# A minibinder against a MarR family regulator

The starting design is a helical minibinder of 76 residues that lies against a MarR family transcriptional regulator from *Aminomonas paucivorans*.

Target: MSPSKVVAQISRIHEGAHRLILRELEVRGVEGVVPSHGDILHHLFVEDRLPMTELAGRIGRTKATVTTLVDKLESRGFVARERDGGDGRVCRVRLTERGQALRPAFEEVSEALNRRLLDGFREEEVRALEGMLDRLRANLREE

Starting design: SVREKILSQGKKIEEAIKAGDVALASALQYKFFDDFVSTDSEDLKKLIIDFLKSLKKNYPEDQLSYAMDMLKVLEN

Predicted starting complex, target first:
Amino acid sequence: MSPSKVVAQISRIHEGAHRLILRELEVRGVEGVVPSHGDILHHLFVEDRLPMTELAGRIGRTKATVTTLVDKLESRGFVARERDGGDGRVCRVRLTERGQALRPAFEEVSEALNRRLLDGFREEEVRALEGMLDRLRANLREE
Amino acid sequence: SVREKILSQGKKIEEAIKAGDVALASALQYKFFDDFVSTDSEDLKKLIIDFLKSLKKNYPEDQLSYAMDMLKVLEN
Repeated sequence: MSPSKVVAQISRIHEGAHRLILRELEVRGVEGVVPSHGDILHHLFVEDRLPMTELAGRIGRTKATVTTLVDKLESRGFVARERDGGDGRVCRVRLTERGQALRPAFEEVSEALNRRLLDGFREEEVRALEGMLDRLRANLREE
Repeated sequence: SVREKILSQGKKIEEAIKAGDVALASALQYKFFDDFVSTDSEDLKKLIIDFLKSLKKNYPEDQLSYAMDMLKVLEN
């Protein structure tokens, strides 16, 4: 299947955003964290202590991938695993104090990305764009 | 075999990059990451790392976001 102009443009924007995120993290001295780790940290900043399966679903990655990424974050002291008090079937991931300390840097990176990405757009244009992107995502949902 | 799957999927990634099919190249890297980043075998991990390094050497990094994330994850 040949890519459409829209799909190719989305892919190029994603690649550009990824590079900008990496650069902004580097400038802020956040080392050993790639954008894939940032997806995990971002969701934990919004809602901490998430089950591993919930994280995988929110990020759109396999549980195996998320487990590997969490292992790396844990080895660097940014997150820790917790077992529920019952039979231990649910493994939750929480931010450590060191992980929480990353929050301001990630918020600044998010702001820098949005400023660069949306430069020159009016507020009404941004809302229209978001609506059109939501429609594209809805068309791709499996029912 | 897992080794054969790694090599076959890697070849598809390279073919998509060479064709300029940015969306396909990105999707194939994403799948490659999900399929193989959790590999336990040190021999297979070495194979994957060598492949990812060859991508970094041979192609512009602005087409390799997931591959470079994966390389950093595996090396660290």

Binder helix 2 and the following loop cover the target from G60 to L69 and reach S11 and R12. Binder helix 4 runs past target H14, E15, H18, V34, S36 and K72.

All structures and changes in binding described here are computed, not measured. Each mutant is made from, and compared with, the best design so far, called the parent.

## Helices 2 and 4

The first mutant combines Y30F, D34W and L64Y. Binder Y30 hydrogen-bonds to target R61 and the G60 backbone, D34 pairs with target R61 and hydrogen-bonds to T65, and L64 grazes target E15. Predicted binding worsens greatly, and no reliable pose emerges. Tryptophan cannot preserve the salt bridge, a plausible cause, though the replacements are not tested separately.

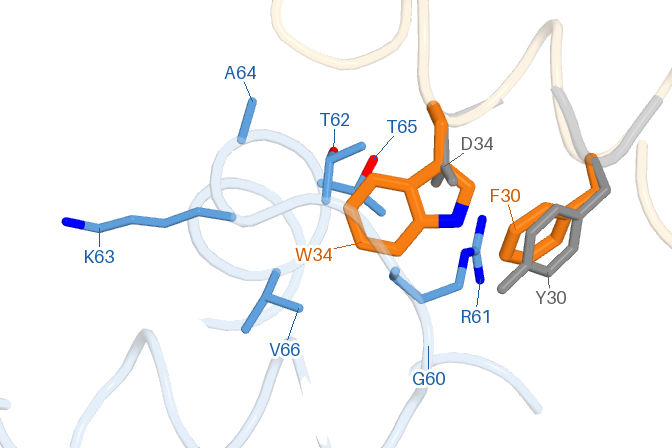
D34W and Y30F laid onto the parent's pose near target G60, R61 and T65, with old side chains gray, new ones orange and target residues blue. Dashes in these pictures mark polar contacts in a single prediction; a bond that most other predictions lack is treated as absent in the text.

Next come D62Y, at a loop residue resting on target R19, and Y66R, at a tyrosine hydrogen-bonded to target H14. With both in place, the target is predicted to be engaged less well, and the arrangement is uncertain. Removing an acid and adding a base may suit this arginine-bearing target helix poorly.

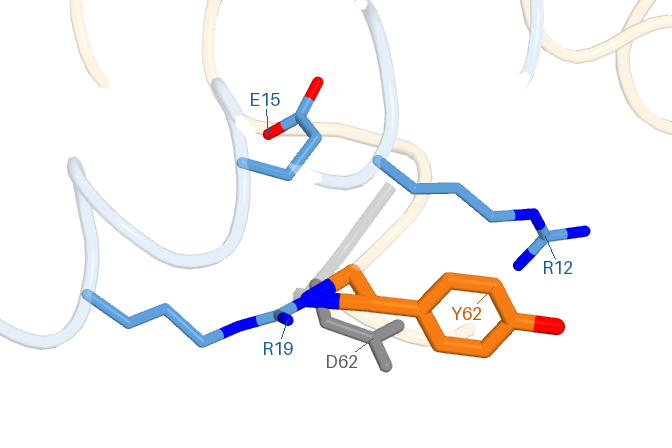
D62Y beside target R12, E15 and R19.

A27S changes a residue with no lasting target contact, while D69E lengthens an acid that hydrogen-bonds to target H18 and S36. The binder bearing them is expected to stick about as well as the parent, which is retained. Binder E69 keeps its bonds to target S36 and gains P35 but leaves H18, and binder F33 loses target L69. The gains and losses may roughly cancel.

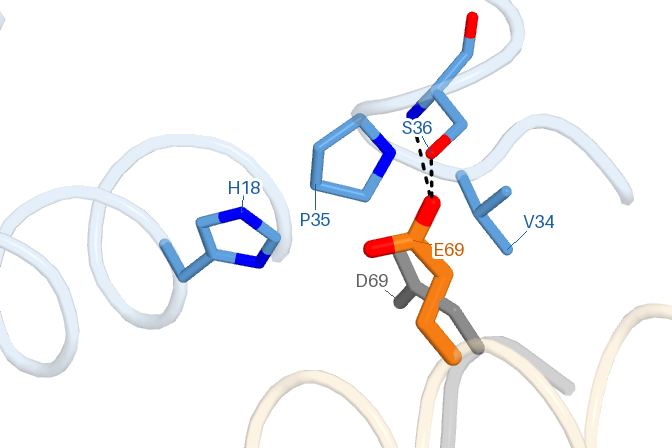
D69E among target H18, V34, P35 and S36.

F33L shrinks a side chain lying against target T65 and L69, and D34K reverses the charge facing target R61. Set against the parent, this mutant is predicted to be far worse. It has no dependable pose; repulsion between lysine and arginine and reduced hydrophobic cover could both contribute.

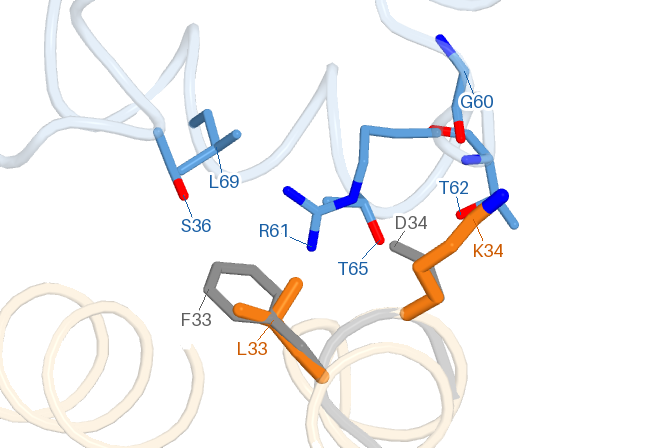
D34K and F33L laid onto the parent's pose near target R61, T65 and L69.

S54Y lies away from the interface in helix 3, and its partner S65H replaces a serine hydrogen-bonded to target E15. Modelled binding worsens. Binder H65 bonds to target H18 instead, while binder D69 loses H18 and V73 loses its backbone bond to target K72. The larger ring seems to displace an existing polar network.

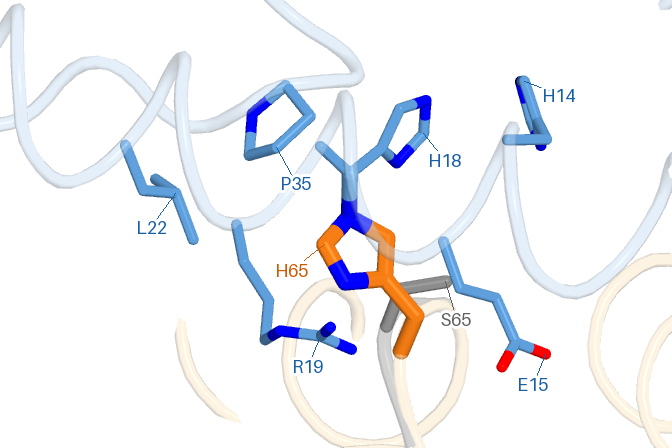
S65H near target H14, E15 and H18.

## The patch around target T65

D21Y alters a loop residue without a steady partner, and F33T removes the ring covering target T65 and L69. With these in place, computed engagement is weaker. Binder Y21 finds no partner either, and T33 only brushes target R61 and T65, suggesting that threonine is too short to fill the space.

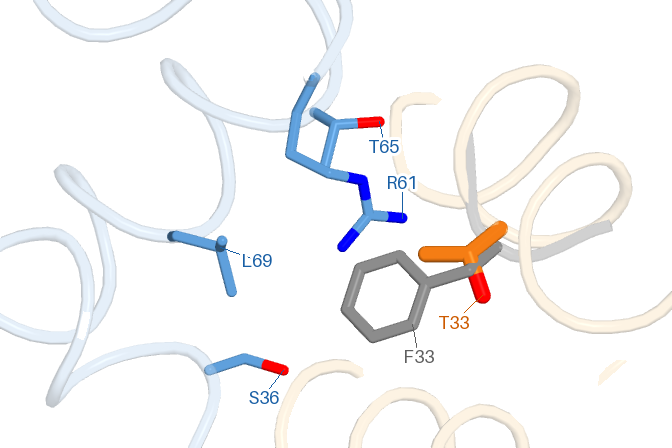
F33T facing target S36, R61, T65 and L69.

V37T and V73T each exchange a methyl group for a hydroxyl. Binder V37 sits against target T65 and T68, and V73 against target L69 and K72. The binder bearing both is predicted to stick better and becomes the parent.

Binder T37 hydrogen-bonds to target T68 and rests on A64 and T65; binder T73 hydrogen-bonds to target H37 and rests on T68 and L69. Binder E75 gains a backbone bond to target K72, while S38 eases off target A64. Threonine probably suits these partly polar sites because it keeps valine's shape while adding a hydrogen bond, although either replacement could dominate.

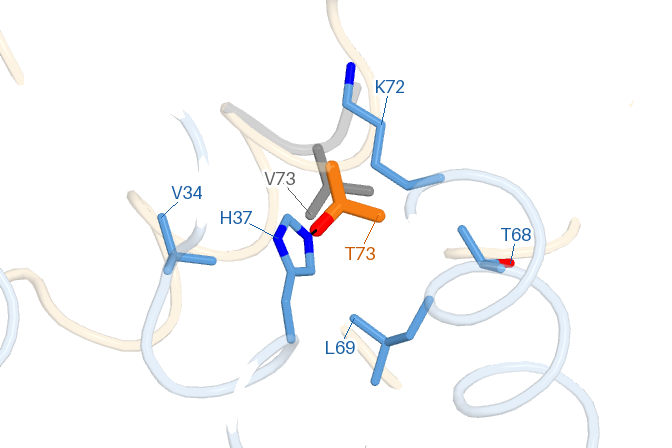
V73T among target H37, T68, L69 and K72.

T37N changes the new partner of target T68, and S65T adds a methyl to the serine now bonded to target H14 and E15. Relative to the new parent, the prediction is much worse, with no settled pose. Both residues remain polar, so shape may matter as much as the ability to hydrogen-bond.

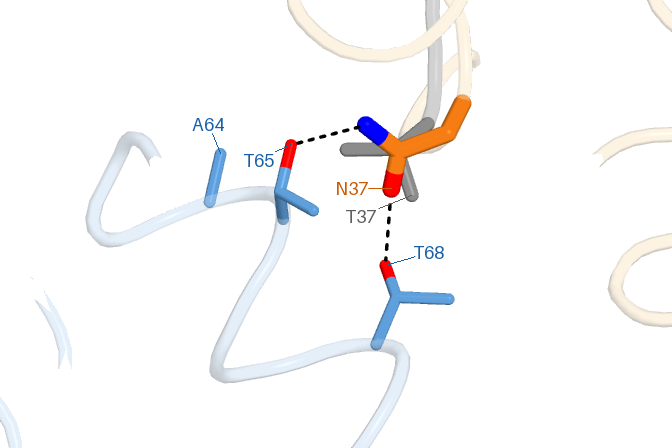
T37N beside target A64, T65 and T68.

## Helix 4 and its flanking loops

Y66F strips the hydroxyl from the ring against target H14, and E75L changes the residue making a backbone bond to target K72. Predicted binding falls steeply, and the complex cannot be placed reliably. The parent's contacts offer little explanation, since both could in principle survive.

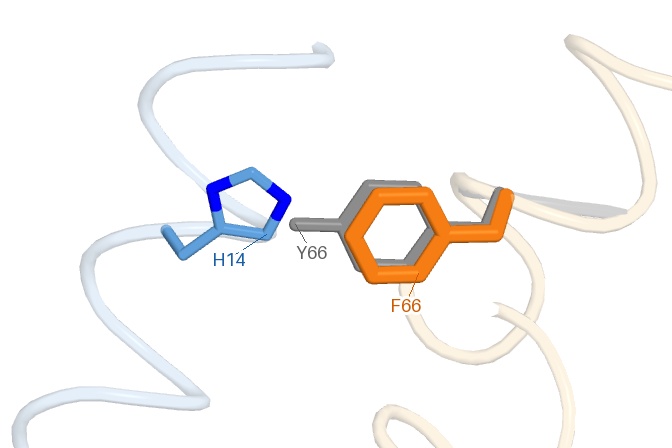
Y66F laid onto the parent's pose beside target H14.

Binder D62 forms a salt bridge with target R19 in this parent, and L74 lightly touches target T68. With D62A and L74T in place, the target is predicted to be engaged far less well. No trustworthy pose results. Losing the charge pair is a reasonable suspect, though the smaller residue at binder position 74 could also loosen helix 4.

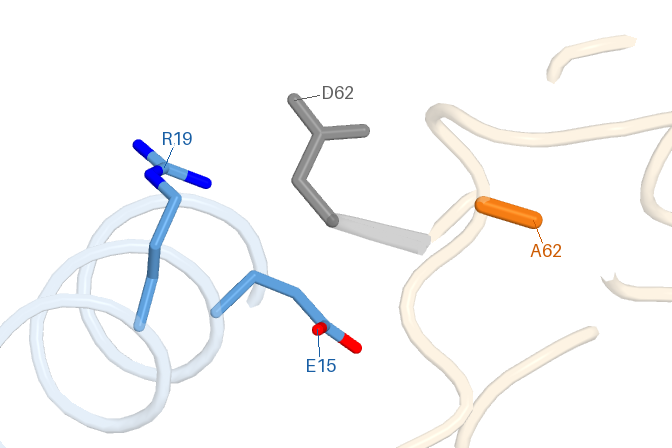
D62A laid onto the parent's pose near target E15 and R19.

L64Y and S65K enlarge neighbors facing target E15, the leucine skimming it and the serine hydrogen-bonding to it. The binder bearing them is expected to stick much less well, and its position is unresolved. Lysine might seem a natural partner for glutamate, but the site may lack room for it.

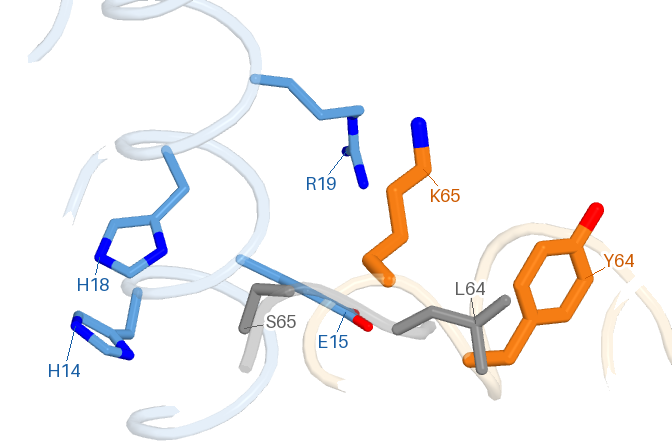
S65K and L64Y near target H14, E15, H18 and R19.

D69S, K72Q and L74K alter the binder's link to target H18 and S36, its contact with V34 and its slight touch on T68, respectively. The computed comparison is strongly unfavorable and yields no credible pose. Serine may be too short to bridge the aspartate's partners, but the other replacements cloud the cause.

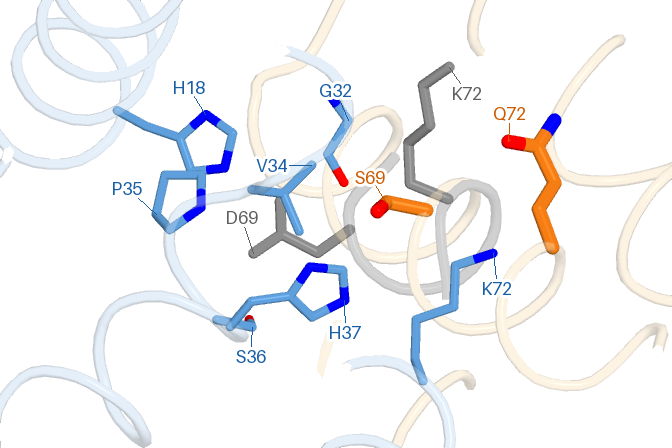
D69S and K72Q laid onto the parent's pose near target H18, V34 and S36.

## The rim and center of the interface

A23G, S38N and N76S all affect marginal contacts: binder A23 with target V7 and S11, S38 with target A64, and N76 with target K72. Modelled binding worsens sharply, leaving the pose in doubt. Such light contacts hardly explain this, though glycine could destabilize helix 2.

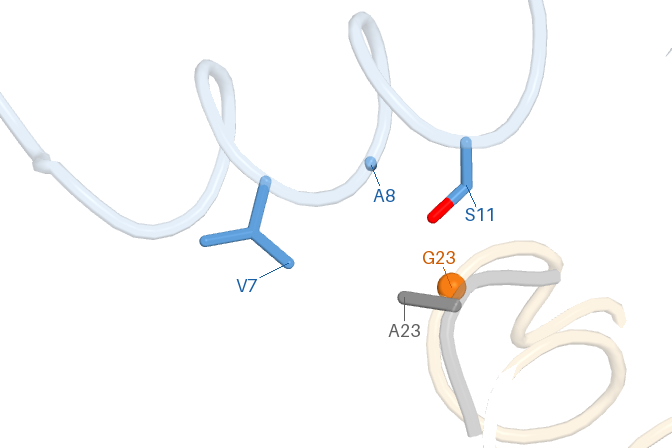
A23G near target V7, A8 and S11.

Y30F returns, removing the hydroxyl from the tyrosine bonded to target G60 and R61. It is paired with E61G, at a binder loop residue just touching target E15. With these in place, predicted engagement improves, and both are carried forward.

Binder F30 still lies against target R61 without the hydrogen bonds, so the ring appears sufficient. Binder G61 remains marginal, and the contacts do not explain the gain. Glycine might ease the loop's geometry or remove repulsion from target E15. The result also suggests that Y30F alone did not cause the first mutant's decline.

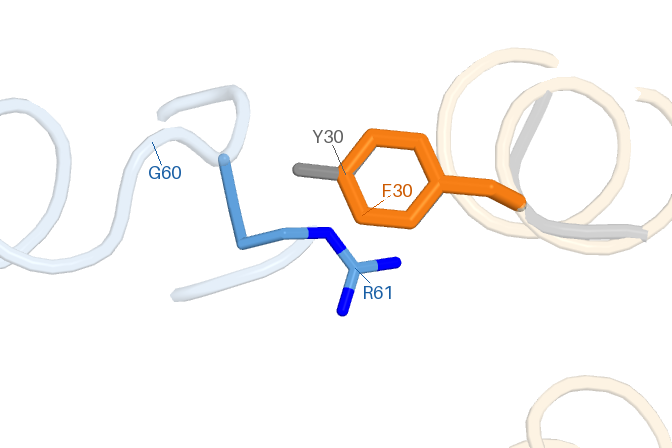
Y30F beside target G60 and R61.

K31S, K72M and L74I follow. Binder K31 has no persistent contact, K72 lies on target G32 and V34, and L74 grazes target T68. The binder bearing all three is predicted to stick better and takes over as parent. Its contacts are essentially unchanged. Methionine may suit the nonpolar valine better than lysine does, and shedding positive charge may help against a basic target surface, but no single replacement can be credited.

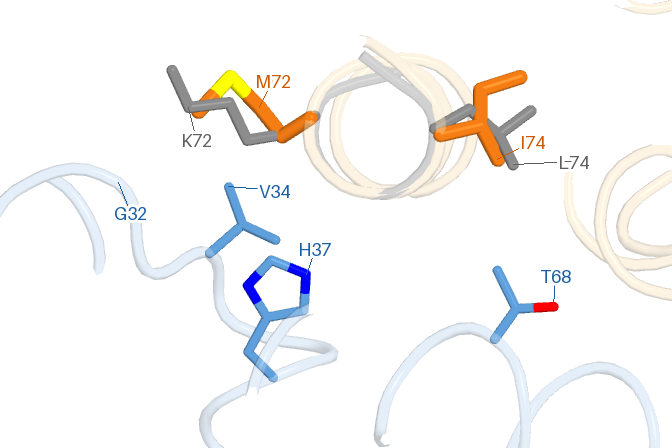
K72M and L74I near target G32, V34, H37 and T68.

D62W and D69L put hydrophobic residues in place of the acids that meet target R19 and target H18 and S36, respectively. Against the parent, the prediction is far poorer, with no well-defined complex. Leucine resembles aspartate in shape but cannot make its side-chain hydrogen bonds, and tryptophan offers the arginine no opposite charge; either could matter.

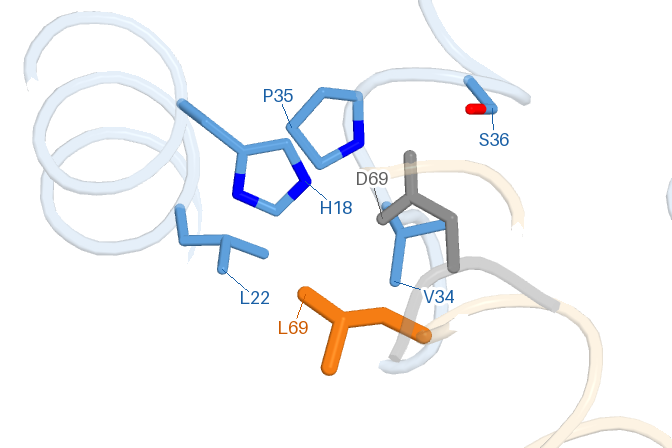
D69L laid onto the parent's pose among target H18, V34 and S36.

F33W, Y66H and N76W change the binder's contact with target T65 and L69, its hydrogen bond to H14 and its faint touch on K72. Computed binding worsens greatly.

Binder W33 adds target S36, and W76 spreads over a patch including target V33, H37, L73 and F78. However, binder H66 scarcely reaches target H14, T73 shifts from target T68 and L69 to K72, and E75 loses its backbone bond. The added surface apparently fails to compensate for the disturbed fit.

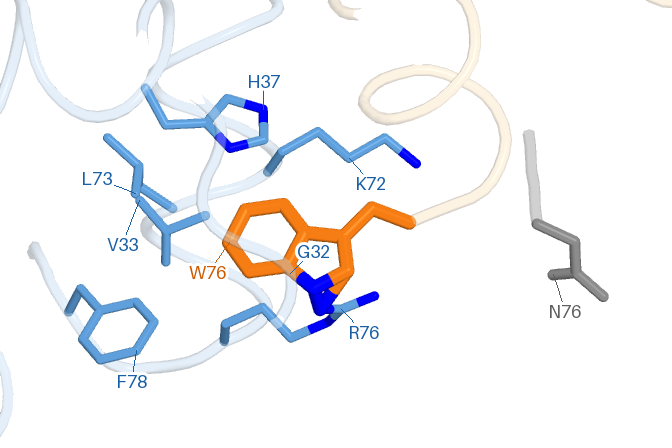
N76W against target V33, H37, K72, L73 and F78, with the parent laid onto the mutant's pose.

A23E enlarges an alanine now resting on target V7, and D69E again extends the acid bonded to target H18 and S36. With both in place, the target is predicted to be engaged far less well, and no pose is secure. Because D69E was tolerated earlier, suspicion falls on a charged residue crowding the valine, although the parent has changed since then.

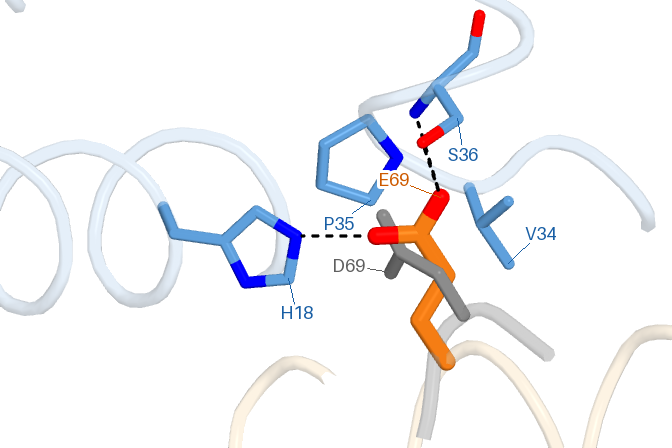
D69E near target H18, V34, P35 and S36.

## What the target asks of a binder

The best design carries Y30F, K31S, V37T, E61G, K72M, V73T and L74I. It has a confidently modelled interface and is predicted to bind far better than the starting design.

Final design: SVREKILSQGKKIEEAIKAGDVALASALQFSFFDDFTSTDSEDLKKLIIDFLKSLKKNYPGDQLSYAMDMLMTIEN

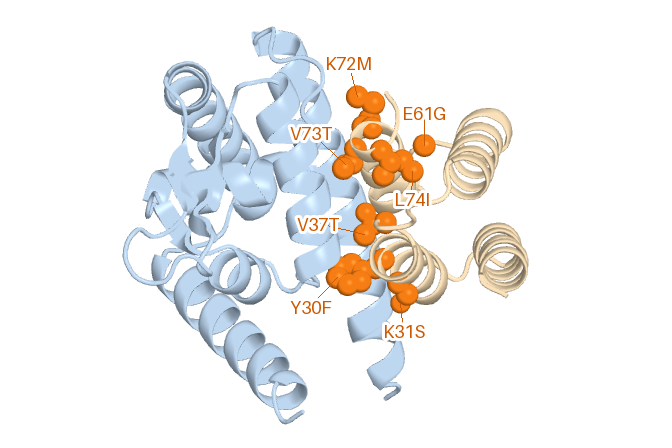
The final complex, with the target pale blue, the binder pale orange and side chains that differ from the start as orange spheres.

Since replacements always came in groups, preferences at single positions are inferences. On helix 2, the predictions favor alanine at binder position 23 against target V7, an aromatic ring at 30 against target R61, phenylalanine at 33 over target T65 and L69, and aspartate at 34 paired with target R61. Binder V22, against target S11 and R12, remains untested.

Along the other side, they favor binder D62 near target R19, a small S65 at target E15, Y66 at target H14, and an acid at binder position 69 for target S36, with aspartate also reaching H18. The predicted gains accompany modest changes: threonines at binder positions 37 and 73 that bond to target T68 and H37, methionine at 72 over target V34, and glycine in the loop at 61.

The predictions weigh against removing the acids at binder positions 34, 62 and 69, enlarging S65, resizing F33, replacing Y66, or adding bulk for new contacts at the expense of the existing fit.